The target is a protein containing a peptidase C1A papain C-terminal domain, from the root-knot nematode Meloidogyne incognita.

Target sequence: MALTSVGTLGGEANIKSQLENGPVSAAFVVYEDFNAYTDGVYRHVTGKVKGGHAVVIVGYGTATCNGEKVPFWIIRNSWGPKWGKGGFFYIRRGKDECNIETRGIAYATPKI

Starting minibinder, 63 residues: MPLIEIEEIGDRYIVDAINIEEKDVIREVKRFLKEITGREFKKVRVVKKRDKKGKVYYRVYLR

Predicted structure:
């Protein structure tokens, strides 16, 4: 039986490390242009702040488009399986996009 | 729960899977990709790897 604690340290490198222990809770600033997301790697470009939104980071990756590598987080949303990419979305990784790497980061770890 | 790192290159995927038993790798990776892409993958190849700390992970090539 393992004891569990809660960590809240953000940042790309620490989040990647913590994902080895399980999903990471996060939040991000939702802008109006997020409403149009259907696929691809989200990056805020236009529109006003709508608020904060809690999500779960489950993994990460890199997409290569036209020779360009675009790092991203794989995020589980809570808006049903027909939204986005099967209920998931990708958001830019490594730039603290919409504060995804700093806002509301939380994870459980064994204390041992 | 396995950690999945994905590289998307056109319609192909390279996936590094960690914290997973070899016997489960293909099933779990295909399930996850089906969930996020809606695709079934017919050609799958798995290579056992070790990172520089000696930890085993699996690199999965899917088309």
């Amino acid at each position: 039986m393992a004891l569990t604690s809660v960590g809240t340290l953000g940042g790309e490198a620490n989040i990647k490390s913590q994902l080895e222990n399980g999903p990471v809770s996060a939040a991000f600033v939702v802008y109006e242009d997020f409403n149009a997301y259907t696929d691809g790697v989200y990056r805020h470009v236009t529109g006003k702040v709508k608020g904060g939104h809690a999500v779960v980071i489950v993994g990460y990756g890199t997409a290569t488009c036209n020779g360009e590598k675009v790092p991203f987080w794989i995020i589980r949303n809570s808006w049903g399986p027909k939204w986005g990419k099967g209920g998931f979305f990708y958001i830019r990784r490594g730039k603290d996009e919409c504060n995804i790497e700093t806002r509301g980061i939380a994870y459980a770890t064994p204390k041992i | 729960m396995p950690l999945i790192e994905i590289e998307e290159i056109g319609d192909r995927y390279i996936v590094d899977a960690i914290n997973i038993e070899e016997k489960d790798v293909i099933r779990e990776v295909k399930r996850f990709l089906k969930e996020i892409t809606g695709r079934e993958f017919k050609k799958v190849r798995v290579v056992k790897k070790r990172d520089k700390k000696g930890k085993v992970y699996y690199r999965v090539y899917l088309r």

The site lies mostly on the target's strands, at Val58 through Thr64, Phe72, Ile74, Arg76, Phe88 and Tyr90. It also includes helical Leu19 and Glu20 and the loop residues Pro23, Lys85 and Gly86. All structures and binding outcomes here are computed, not measured. Each mutant carries one substitution in the binder and is compared with the parent sequence, meaning the best design up to that point.

Is a gain, a loss or no change in binding predicted from Phe32 to Val, in the binder's first helix?

Result: A predicted loss. Phe32 rests against target Ile74 and Phe88, whereas the mutant cannot be placed on the target with confidence. Valine is also hydrophobic, but probably too short to reach this patch.

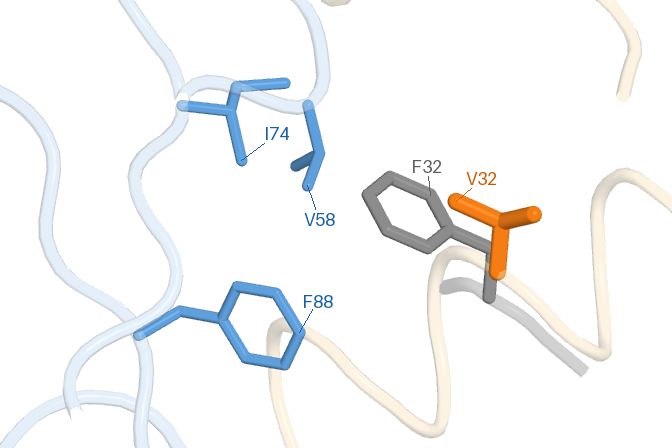
Phe32 to Val near target Val58, Ile74 and Phe88, with the old side chain gray, the new one orange and target residues blue. In every panel, a dashed line is a polar contact in that particular model; the text goes by what most predictions agree on, which may be fewer bonds.

Would the Leu3 to Glu mutant, altered in the binder's first strand, be expected to bind better or worse than the parent sequence?

Result: Worse, by prediction. Leu3 nestles against target Leu19, Glu20 and Tyr60, and with glutamate no reliable bound structure emerges. A negative charge plausibly suits neither the nonpolar surface nor the nearby Glu20.

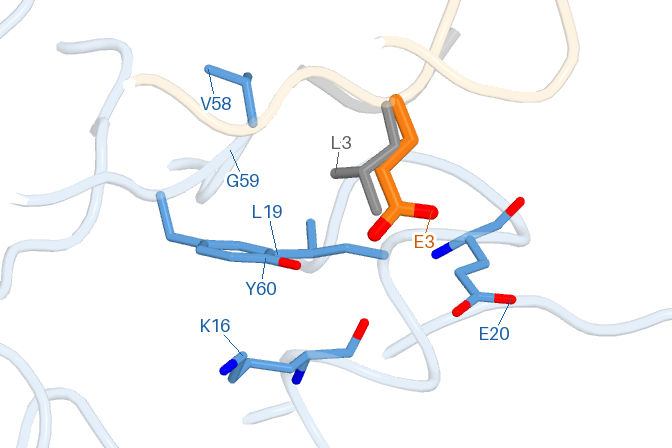
Leu3 to Glu, overlaid on the earlier design's pose, near target Lys16, Leu19, Glu20 and Tyr60.

Is Ile36 to Trp, in the first helix, likely to make the binder stickier?

Result: No, it is predicted to be less sticky. Ile36 leans on target Phe88, while the mutant's position on the target is uncertain. The much larger indole ring may be hard to accommodate.

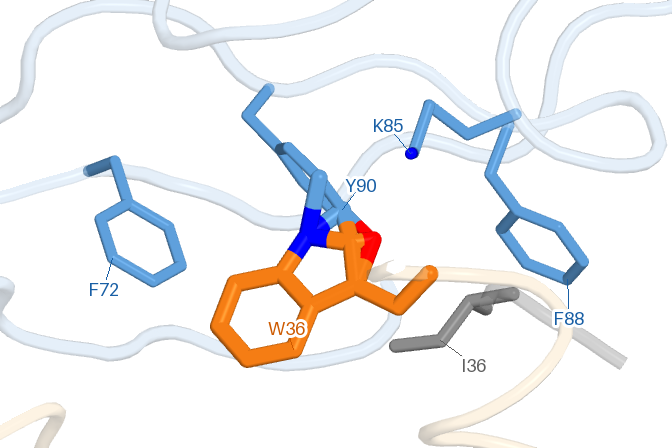
Ile36 to Trp beside target Phe72, Lys85, Phe88 and Tyr90.

If you tried Glu8 to Phe in the binder's first strand, what outcome would you anticipate?

Result: A decline in modelled binding. Glu8 pairs its backbone with target Thr62 and Thr64, lies against Ala63 and Tyr90, and hydrogen-bonds to Tyr90. The mutant yields no dependable complex to inspect, but a phenyl ring cannot accept hydrogen bonds as a carboxylate does, which may contribute.

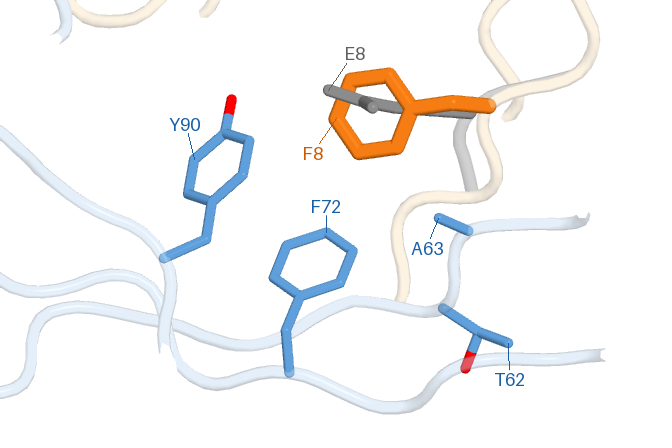
Glu8 to Phe with target Thr62, Ala63, Phe72 and Tyr90.

Does Ile4 to Phe, in the binder's first strand, compromise predicted recognition of the target?

Result: No, predicted recognition improves greatly, and this mutant becomes the parent sequence. Both residues only graze target Gly59 and Tyr60, so the contacts do not explain the gain. An effect on the binder's own packing is one possibility.

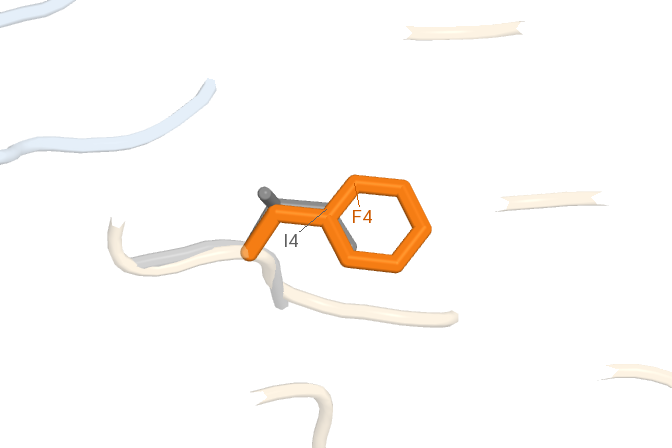
Ile4 to Phe, with no target residue close enough to be drawn.

Would you say Glu7 to Gln, in the binder's first strand, hurts or helps computed binding?

Result: It helps in the prediction, and Gln7 joins Phe4 in the parent sequence. Glu7 brushes target Thr62, Thr64 and Lys69, and Gln7 brushes only Thr62. Meanwhile, binder Glu8 gains a contact with target Phe72, so the benefit of the neutral amide may come indirectly, through a better seated neighbor.

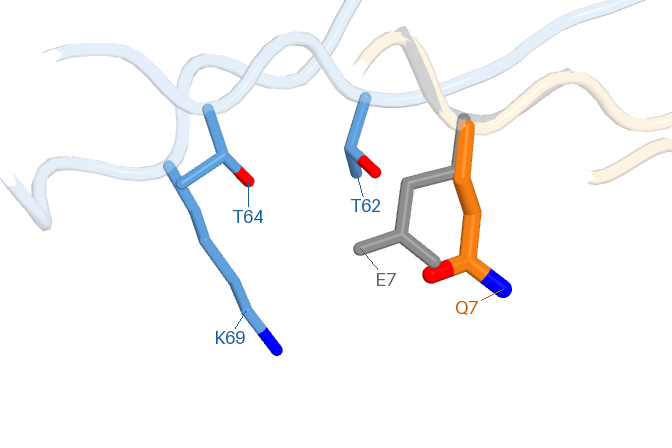
Glu7 to Gln near target Thr62, Thr64 and Lys69.

Should we expect a gain, a loss or no change from Glu5 to His, in the binder's first strand?

Result: A large predicted loss. Histidine lies against target Tyr60, as glutamate does. Binder Phe4 gains a backbone hydrogen bond with that tyrosine, while binder Ile18 loses touch with target Glu20. These shifts suggest that the ring changes how the binder sits, but they do not clearly explain so large a drop.

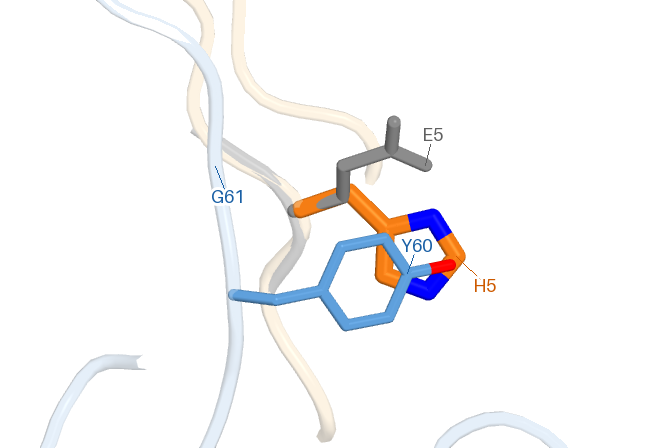
Glu5 to His beside target Tyr60 and Gly61.

Would Asn19 to His, in a binder loop, give better or worse modelled binding than the parent sequence?

Result: Worse modelled binding. Both residues hydrogen-bond to the backbone of target Glu20, so the contacts leave the decline unexplained. Keeping a hydrogen bond does not guarantee that a replacement serves equally well.

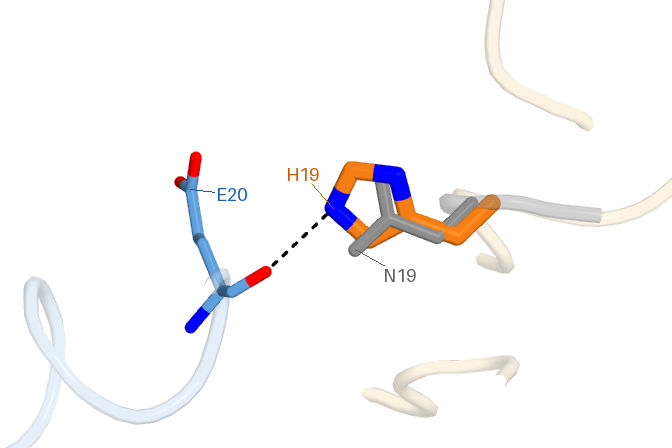
Asn19 to His next to target Glu20.

Is the binder likely to grow stickier with Glu5 to Val?

Result: Yes, it is predicted to be stickier, and Val5 is carried forward. Valine keeps the contact with target Tyr60. Its branched, nonpolar side chain favors strands and may suit the aromatic surface better than glutamate or histidine. Binder Ile18 again parts from target Glu20, so that loss alone is unlikely to explain the His5 result.

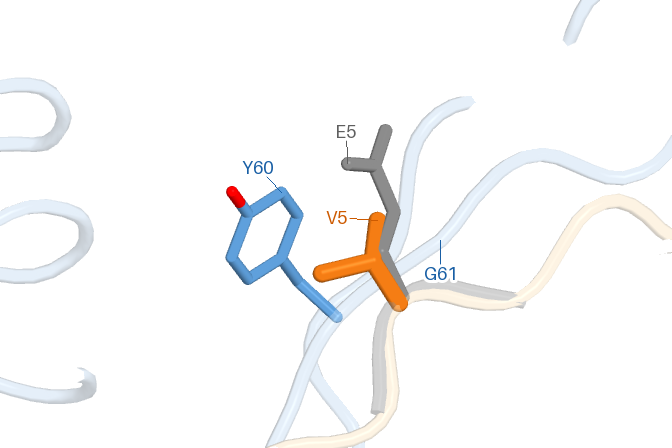
Glu5 to Val beside target Tyr60 and Gly61.

What would you anticipate from Glu8 to Asn in the binder?

Result: A decline in predicted binding. Asparagine preserves the backbone pairing with target Thr62 and Thr64 and the contact with Ala63, but gives up Phe72 and Tyr90, including the hydrogen bond to the tyrosine. It is probably too short to reach them. A new hydrogen bond from the backbone of binder Ile36 to target Lys85 apparently does not compensate.

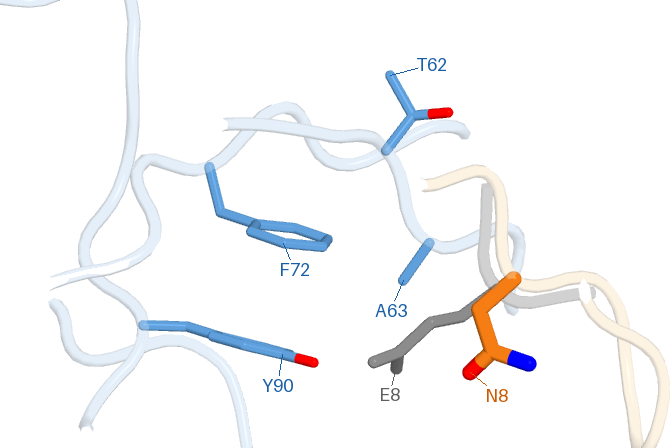
Glu8 to Asn with target Thr62, Ala63, Phe72 and Tyr90.

Is Ile6 to His, in the binder's first strand, expected to compromise recognition?

Result: Yes, modelled recognition suffers. Either residue forms backbone hydrogen bonds with target Tyr60 and Thr62 and touches Ile74, so no missing contact accounts for it. The more polar imidazole may simply be a poorer partner for the hydrophobic Ile74.

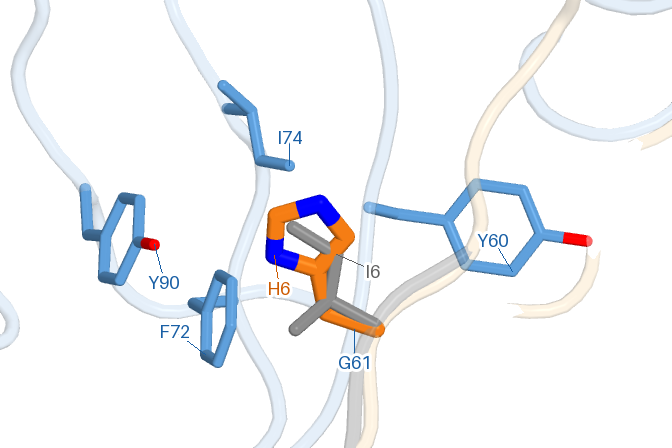
Ile6 to His among target Tyr60, Phe72, Ile74 and Tyr90.

Does Glu8 to Ser hurt or help the binder's predicted hold on the target?

Result: It hurts the predicted hold. Serine retains only the backbone hydrogen bonds with target Thr62 and Thr64, losing the contacts with Ala63, Phe72 and Tyr90. As with asparagine, polarity without length seems insufficient.

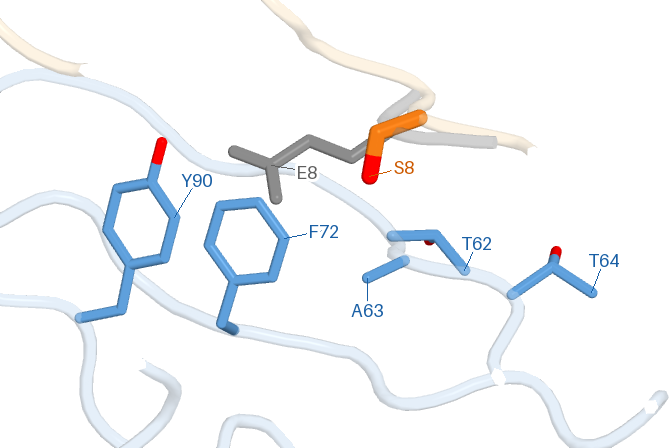
Glu8 to Ser with target Thr62, Ala63, Thr64, Phe72 and Tyr90.

Does Leu3 to Pro in the binder bring a computed gain, a loss or no change?

Result: A large computed loss. Leucine touches target Leu19 and Glu20, but proline touches only Leu19. Binder Met1 also leaves target Pro23, and the salt bridge from binder Lys55 to target Glu20 breaks. In exchange, binder Phe4 pairs its backbone with target Tyr60, and binder Ile18 meets target Glu20. Proline restricts the backbone and may distort the start of the strand, spreading the effect beyond one position.

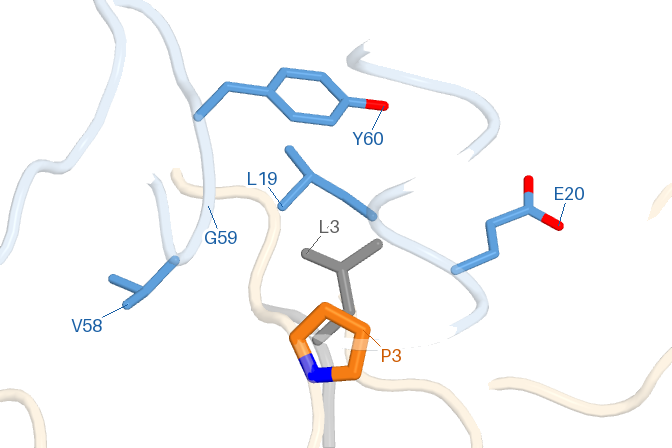
Leu3 to Pro near target Leu19, Glu20, Val58 and Tyr60.

Would a binder carrying Asn19 to Asp be expected to bind better or worse than the parent sequence?

Result: It is expected to bind worse. The hydrogen bond to the backbone of target Glu20 gives way to a glancing contact. Aspartate is about the size of asparagine, but lacks its hydrogen-bond donor and may be repelled by Glu20. Together with the histidine mutant, this suggests that both shape and chemistry matter here.

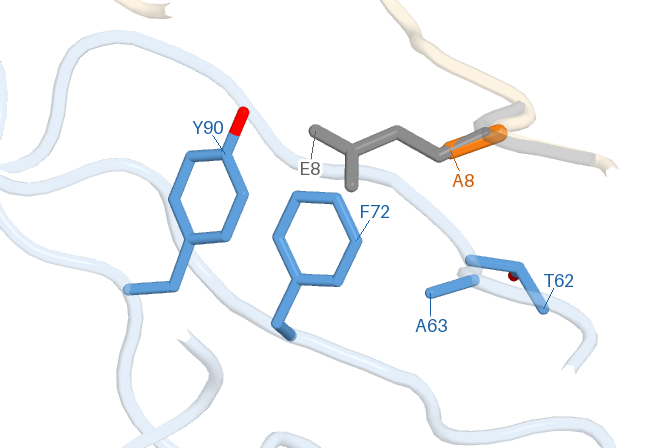
Asn19 to Asp next to target Glu20.

Is Leu3 to Arg likely to make the binder cling more tightly?

Result: No, it is predicted to cling far less tightly. Leucine sits against target Leu19 and Glu20, whereas the mutant has no trustworthy bound arrangement. Arginine could in principle pair with Glu20, yet both charges now fare poorly here, which points to a need for nonpolar packing.

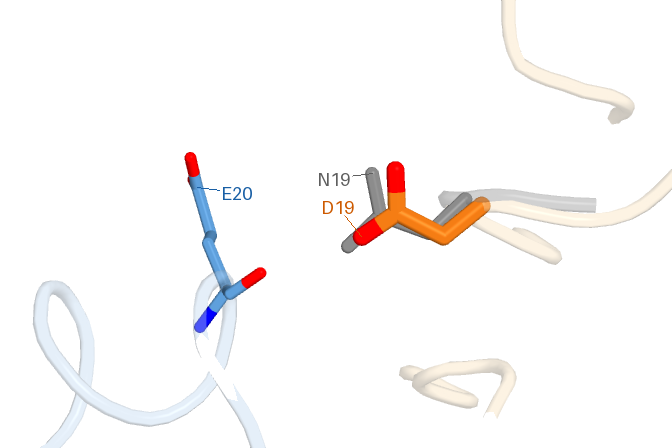
Leu3 to Arg near target Leu19, Glu20, Pro23 and Val58.

If you tried Ile36 to Trp again, now in a binder carrying Phe4, Val5 and Gln7, what would you anticipate?

Result: A steep decline in predicted binding. In this parent sequence, Ile36 contacts target Phe88 and Tyr90. Trp36 keeps Tyr90, trades Phe88 for Ile74, and hydrogen-bonds through its backbone to target Lys85. Binder Glu8, however, loses its packing against target Phe72 and Tyr90 and its hydrogen bond to Tyr90. The bulky ring seems to gain its contacts at the glutamate's expense.

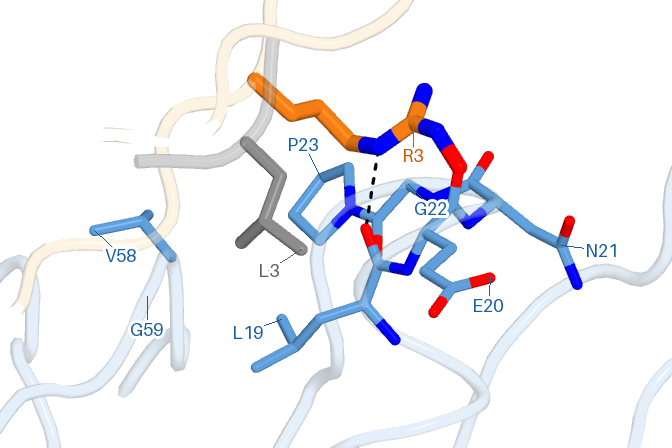
Ile36 to Trp among target Phe72, Ile74, Lys85, Phe88 and Tyr90.

Does Phe32 to Leu in the binder compromise modelled recognition of the target?

Result: Yes, modelled recognition is severely compromised. Phenylalanine reaches target Ile74 and Phe88, while leucine makes no consistent contact with the target. New contacts from binder Met1 to target Gly22 and from binder Ile36 to target Lys85 do not offset this. As with valine, a smaller aliphatic side chain appears unable to replace the ring.

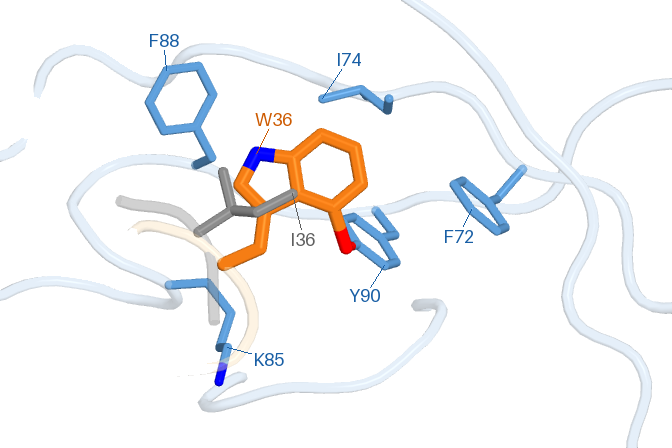
Phe32 to Leu beside target Ile74 and Phe88.

The best design combines Ile4 to Phe, Glu5 to Val and Glu7 to Gln. It is predicted to bind far better than the starting design, and its interface is modelled with confidence.

Final sequence: MPLFVIQEIGDRYIVDAINIEEKDVIREVKRFLKEITGREFKKVRVVKKRDKKGKVYYRVYLR

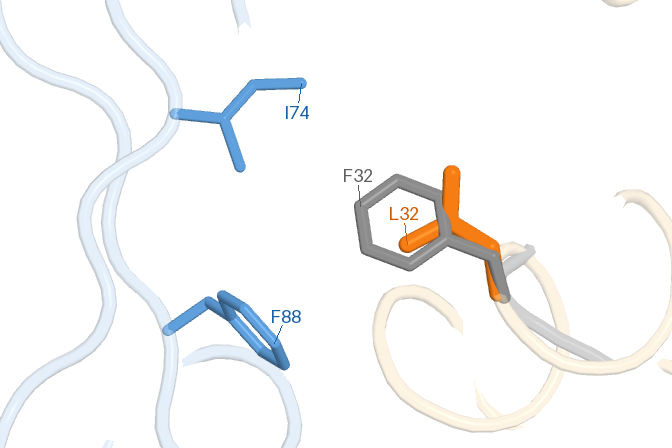

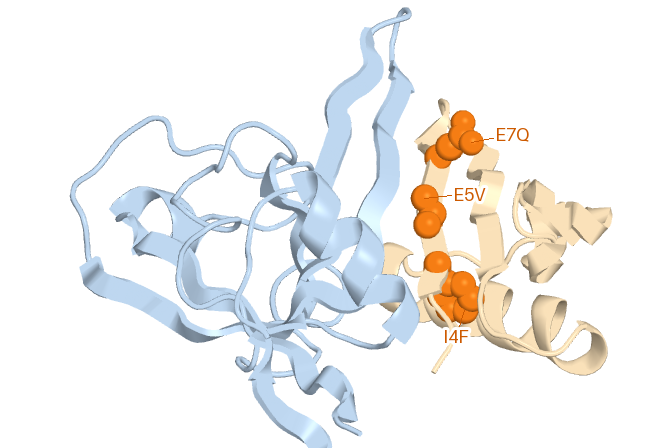

The whole final complex, with the target pale blue, the binder pale orange and the side chains that differ from the start as orange spheres.

The predictions favor a binder whose first strand pairs with the target's backbone, through Ile6 at target Tyr60 and Thr62 and through Glu8 at target Thr62 and Thr64. Along that strand they favor nonpolar side chains, with Leu3 against target Leu19, Val5 against target Tyr60 and Ile6 against target Ile74. Binder position 8 does best with glutamate, long enough to reach target Phe72 and hydrogen-bond to Tyr90. Binder Phe4 and Gln7 are also preferred, although they hardly meet the target.

In the binder's helix, the predictions favor an aromatic Phe32 over target Ile74 and Phe88, and a moderately sized Ile36 beside target Phe88 and Tyr90. Near target Glu20 they favor the neutral amide of binder Asn19. The salt bridge from binder Lys55 is present too, though no substitution tests it directly. In the binder, they disfavor charge or proline at position 3, histidine at 5, 6 or 19, aspartate at 19, short side chains or phenylalanine at 8, smaller aliphatic residues at 32 and tryptophan at 36.